# Fitting a small sheet against a DUF937 domain

The target is a DUF937 domain-containing protein from Cyclobacteriaceae. The surface the binder covers is largely helical and rich in glycine and hydrophobic residues, with a short strand that pairs with the binder's own sheet. All structures and binding effects described here are computed, and none has been measured.

Target sequence: MLQDIINQTEDGLLSDLKGKIGLDEDKAKETLNVSKDSLISSLGKEVGSGNIDGILNMLNAGPGAQNTDLFKNLMAGLNSSYISKLGISPEMASKIGNLVLPMIVSAISGSKSGEIGKVDLMKMLGEGFGGSLMGKAGDLLKGGLGNLFK

Starting binder, 73 residues: EVLTLVFRGDMYLEDGETVEAWIILELDKDEDMMIAGLYEHKGKYILRVIKNGKIKEKELTKEEFEKFVKELQ

The two are predicted to dock like this:
């Protein structure tokens, strides 16, 4: 799901990186890969820190997504990654981030009619992070791991 | 039905440090989510659970830690 959404947006992103920013094909692809890696890493940190509500708020904010604290943090992480990994100026990094991040967030937000819920988010995270998503009889936190707090 | 997601990721600690952990998300049928991290930090093996804004931690023996890591794989 998440990877399919990004892949569906990829042709538009590459076209814009080439047409609006002026990158050649190889540089545009490298930029997109840096973008994906930065976003996956940043979202993983938010999840690991318990900020599920912040992710849902951004994804369900529609046009207001760009005003959320999470969006601003993702943008800062993208810009830092562009500077360090692509070796470009902060001004160019900002131009690229302002093009890329809104398109990706909009693609995720538009992947489903209606609001994105916690089940939808878990499905997206399972695909995006390569984790194991299990609907199961074995409740790890309430079962085996939970016994440690008794 | 409980939905569980397990992956490797970073967890922020209260002192501003990050640790790499096994991250476990469990969503119950009432859509209450628990988030846990299973990690080694400063020579200790820790299970940290976040639920309803409350954080609980338990130090594990090395044997307990290795057993639970094996169960997640």

Each mutant is made from the running best and compared with it. Mutations are always in the binder.

## The pairing strand and its neighbours

Problem: Val6 makes a backbone hydrogen bond with target Ser132, while Glu26 packs on target Leu141 and hydrogen-bonds to the backbone there. What do Val6→Trp and Glu26→Tyr do?

Solution: The mutant outperforms the start in silico and becomes the running best. Trp6 keeps the strand pairing and adds packing on target Ser132 and Met134; Tyr26 keeps only the packing. The broad indole may help by covering the paired strand, though either mutation could be responsible.

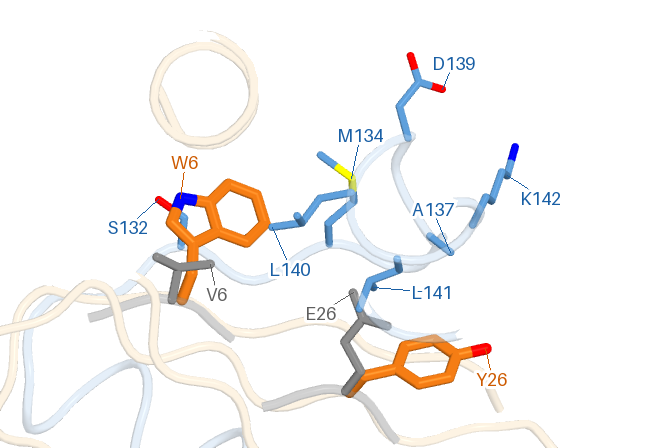
Val6→Trp and Glu26→Tyr near target Ser132, Met134 and Leu141, with old side chains gray, new ones orange and target residues blue. In every panel, a dashed line is a polar contact in that particular model; the text follows the consensus of the predictions, so the two can differ.

Problem: Leu3 lies against target Val119, Met122 and Leu133, and Phe68, in the binder's helix, against target Leu140. How do Leu3→Tyr and Phe68→Tyr fare?

Solution: They score below the running best. Tyr3 loses target Leu133, while Tyr68 adds Leu141. Polar hydroxyls may suit these greasy surroundings poorly.

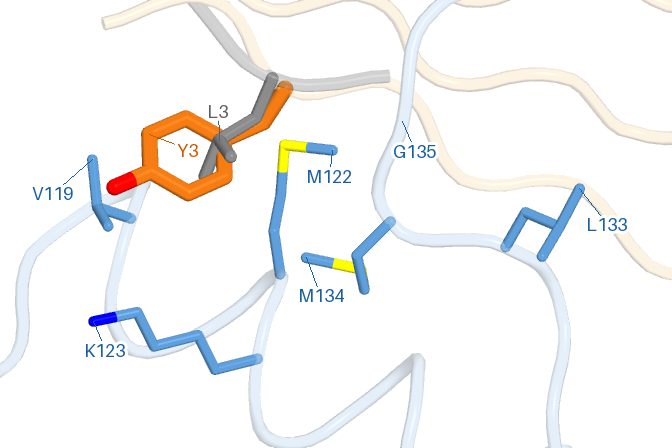
Leu3→Tyr beside target Val119, Met122 and Leu133.

Problem: Thr4 pairs with target Met134, hydrogen-bonds to the Lys136 backbone and touches Leu141. Phe7 rests on target Phe129. What follows from Thr4→Val with Phe7→Met?

Solution: The predicted effect is negative. Val4 stays paired but loses the bond to target Lys136, and Met7 reaches target Val47 as well as Phe129. Giving up ring-on-ring packing is one possible cost.

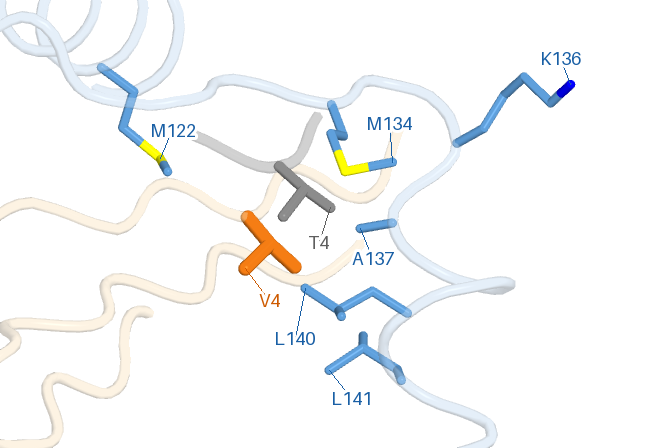
Thr4→Val near target Met134, Lys136 and Ala137.

Problem: Leu25 contacts target Val47 and Met122, Leu27 contacts target Lys118, Val119 and Met122, and Lys51 touches target Phe149. What about Leu25→Arg, Leu27→Phe and Lys51→Arg?

Solution: This mutant scores far below the running best, and no reliable bound arrangement emerges. Burying arginine's charge among hydrophobic residues is a plausible cause, but the three mutations cannot be separated.

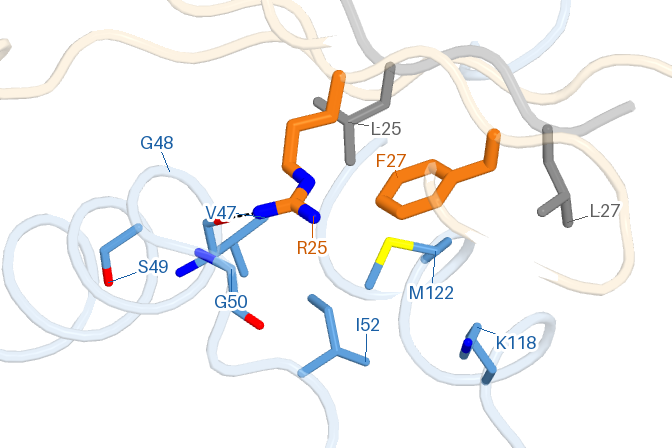
Leu25→Arg and Leu27→Phe facing target Val47, Lys118 and Met122.

## Around the rim

Problem: Glu31 hydrogen-bonds through its backbone to target Lys118. Does Glu31→Asn matter?

Solution: It is predicted to improve binding and is carried forward. The backbone bond persists, and binder Glu1 now touches target Val119. Asparagine may favor the local backbone shape, but the contacts offer little explanation.

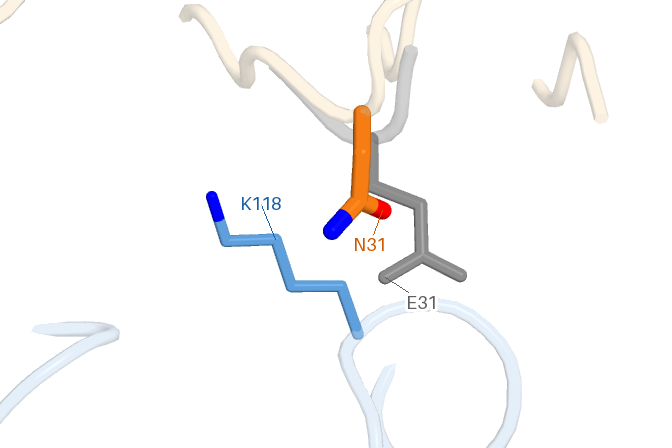
Glu31→Asn beside target Lys118.

Problem: Glu71, in the binder's helix, only grazes target Asp139 and Leu140. What does Glu71→Leu bring?

Solution: The mutant scores level with the running best and is set aside. Leu71 does pack on target Leu140, so an extra hydrophobic contact need not pay.

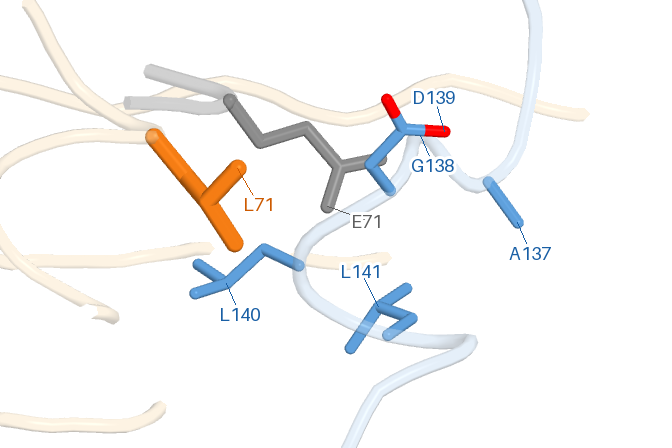
Glu71→Leu near target Asp139 and Leu140.

Problem: Val2 touches target Lys136, Met11 brushes target Gly48, and Val49 sits against target Leu145, Leu148 and Phe149. How do Val2→Ile, Met11→Gln and Val49→Asp perform?

Solution: Together they underperform in silico. Ile2 loses target Lys136, Gln11 remains marginal, and Asp49 loses target Leu145. A carboxylate against a hydrophobic helix face is the likeliest liability.

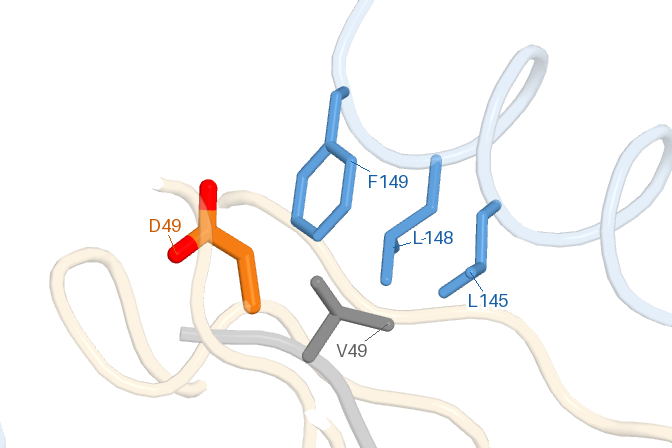
Val49→Asp facing target Leu145, Leu148 and Phe149.

Problem: Tyr12 packs on target Lys45, and Asn31 bonds to target Lys118. Lys56 touches target Phe149 and hydrogen-bonds to the Leu148 backbone. What comes of Tyr12→Met, Asn31→His and Lys56→Arg?

Solution: The trio is predicted to impair binding. His31 keeps its backbone bond, but Met12 leaves target Lys45 and Arg56 drops the hydrogen bond. Either loss could contribute.

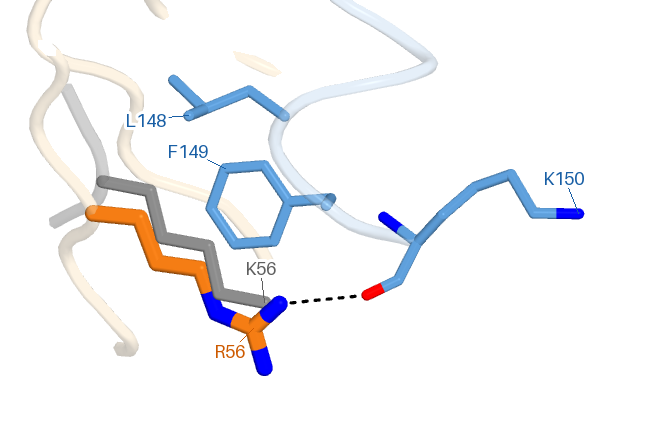
Lys56→Arg beside target Leu148 and Phe149.

Problem: Asp10 and Met11 both make only glancing contact with target Gly48. What happens with Asp10→Asn and Met11→Val?

Solution: The mutant scores above the running best and replaces it. Asn10 is still marginal and Val11 has no lasting contact, so the interface does not explain the gain. Valine's preference for strands might steady the binder itself.

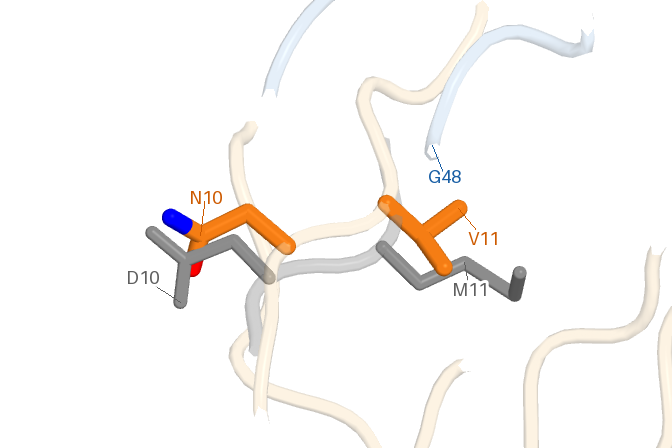
Asp10→Asn and Met11→Val near target Gly48.

## The sheet against the target's helices

Problem: Leu5 nestles among target Met122, Leu125, Gly126, Gly131 and Leu133, with Phe7 on target Phe129. What if they trade identities, Leu5→Phe and Phe7→Leu?

Solution: The predicted effect is strongly negative. Phe5 loses target Leu125, Gly131 and Leu133 and meets Lys123 and Phe129, while Leu7 shifts to target Glu127. The ring probably fits leucine's hollow badly, displacing both residues.

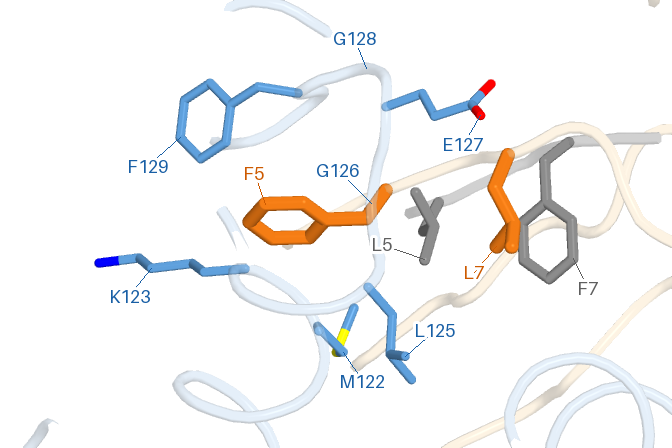
Leu5→Phe and Phe7→Leu near target Met122, Leu125, Glu127 and Phe129.

Problem: Ile50 lies on target Ser49 and Gly50. How does Ile50→Thr compare?

Solution: Predicted binding is essentially unchanged, and isoleucine stays. Thr50 touches only target Gly50, suggesting that this position tolerates a smaller, more polar branched residue.

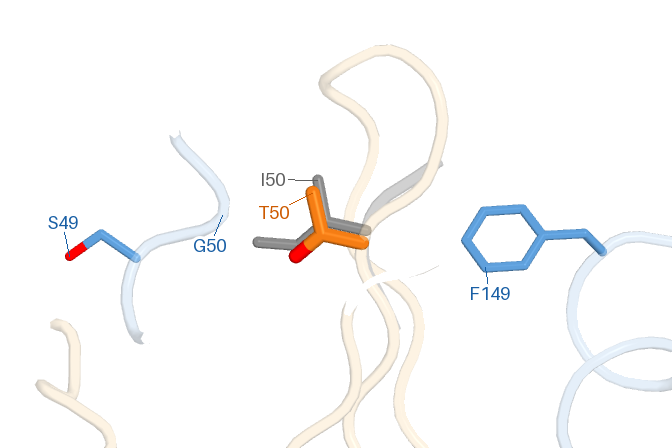
Ile50→Thr beside target Ser49 and Gly50.

Problem: Phe7 still rests on target Phe129. What does Phe7→Tyr do alone?

Solution: The predicted effect is neutral, so phenylalanine is retained. Tyr7 makes the same contact, consistent with the ring mattering and the hydroxyl adding little.

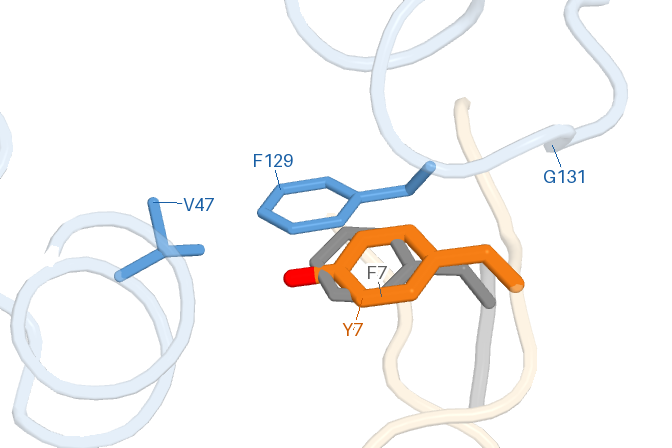
Phe7→Tyr near target Val47 and Phe129.

Problem: Gly9, in the first strand, has no persistent target contact. What is the effect of Gly9→Ala?

Solution: It outperforms the running best in silico and is kept. The new methyl lightly touches target Gly44 and Phe129, and binder Tyr12 gains a hydrogen bond to target Lys45. Alanine may fill a small gap while stiffening the strand.

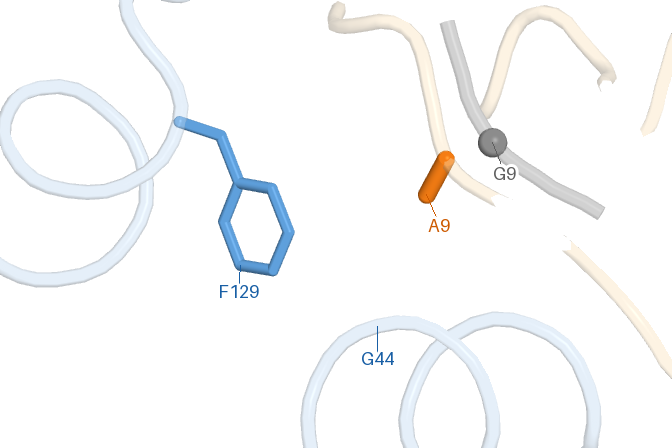
Gly9→Ala near target Gly44 and Phe129.

Problem: Leu27 covers target Lys118, Val119 and Met122, while Lys54 skims target Phe149. Where do Leu27→Asp and Lys54→Gln lead?

Solution: They are predicted to impair binding severely. Asp27 retains only target Met122, and Gln54 stays peripheral. Lost hydrophobic cover is the likely cause, with no salt bridge to target Lys118 in compensation.

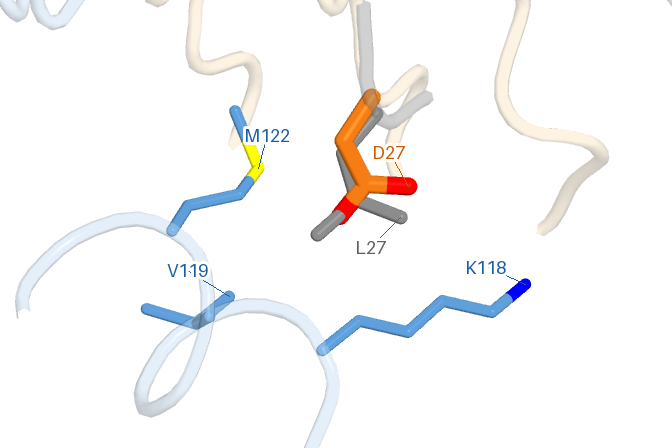
Leu27→Asp facing target Lys118, Val119 and Met122.

Problem: Phe7 contacts target Phe129, and Leu47 contacts target Leu145. How does Phe7→Met fare alongside Leu47→Trp?

Solution: The pair scores below the running best. Met7 adds target Val47, and Trp47 adds target Leu148, Phe149 and a hydrogen bond to the Leu145 backbone. These gains do not explain the decline. Every mutant lacking a ring at position 7 has underperformed, although each carries a second mutation.

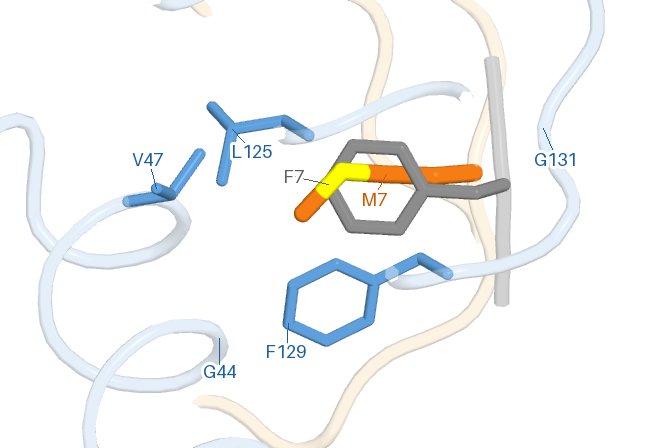
Phe7→Met near target Val47 and Phe129.

Problem: Ile35 packs on target Gly50 and Ile52. What does Ile35→Tyr do?

Solution: This single mutation underperforms badly in silico. Tyr35 leaves target Ile52, reaches Val47 and hydrogen-bonds to the Gly48 backbone, while binder Leu25 loses target Val47 and Met122. The ring seems to crowd its neighbour out of the core.

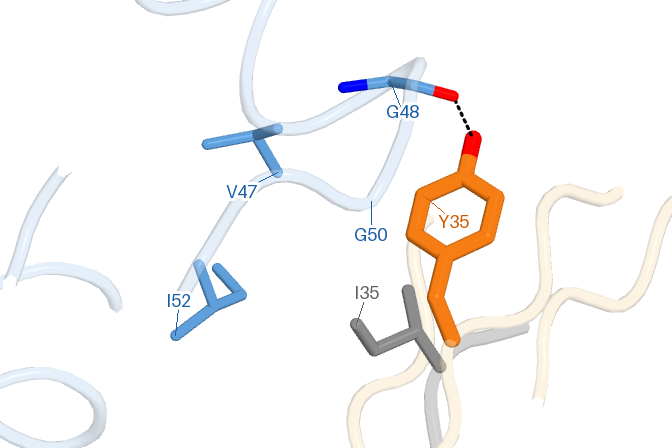
Ile35→Tyr among target Val47, Gly48, Gly50 and Ile52.

Problem: Thr4 pairs with target Met134 and bonds to the Lys136 backbone, whereas Thr18 and Gly37 make no stable target contact. What do Thr4→Ile, Thr18→Glu and Gly37→Asn achieve?

Solution: The predicted effect is positive, and all three are kept. Ile4 stays paired and exchanges the bond to target Lys136 for packing on Met134 and Leu145. Glu18 forms a salt bridge with target Lys45, and Asn37 hydrogen-bonds to the target's Gly48 backbone. Each could help, but none is tested alone.

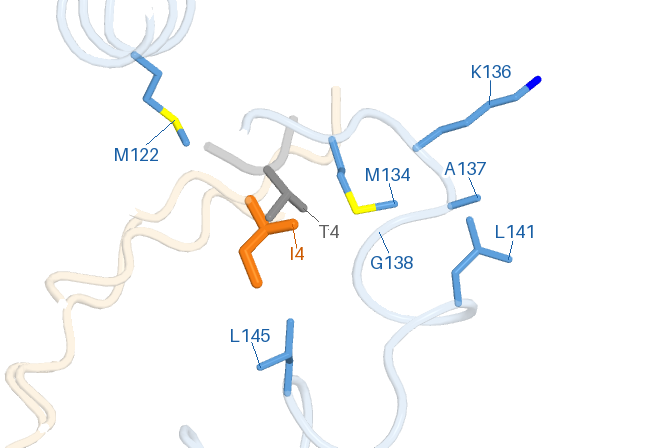
Thr4→Ile near target Met134, Lys136 and Leu145.

## The whole interface

That mutant is the best overall and scores far above the start, with a confidently predicted interface. It carries Thr4→Ile, Val6→Trp, Gly9→Ala, Asp10→Asn, Met11→Val, Thr18→Glu, Glu26→Tyr, Glu31→Asn and Gly37→Asn.

Final binder: EVLILWFRANVYLEDGEEVEAWIILYLDKDNDMMIANLYEHKGKYILRVIKNGKIKEKELTKEEFEKFVKELQ

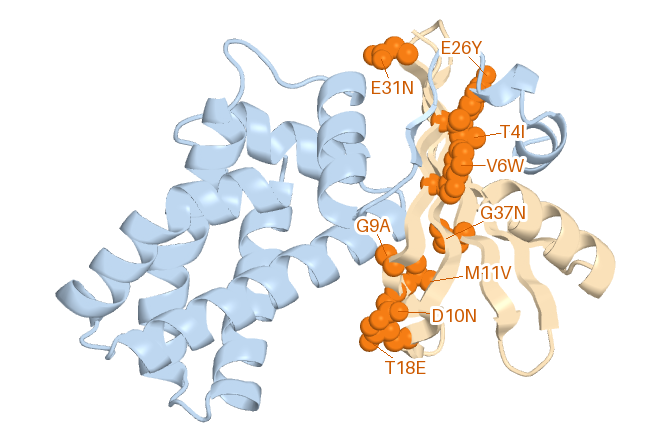
The final complex, with the target pale blue, the binder pale orange and side chains that differ from the start as orange spheres.

The predictions favor a binder strand paired with target Ser132 and Met134, covered by Ile4 and Trp6. Beside it, they favor aliphatic side chains at binder positions 3, 5, 25, 27 and 35, fitted against target Val47, Ile52, Val119, Met122 and Leu133. An aromatic ring at position 7 and alanine at 9 suit target Phe129, while hydrophobic residues such as Leu47, Val49 and Phe68 meet target Leu148 and Phe149.

Polar groups appear best placed at the rim: Tyr12 and Glu18 by target Lys45, Asn37 by target Gly48, and Asn31 by target Lys118. The predictions disfavor charges on the hydrophobic patches and bulky rings in place of snug aliphatic residues. The ring penalty is clearest at position 35, as the other warnings come from combined mutations.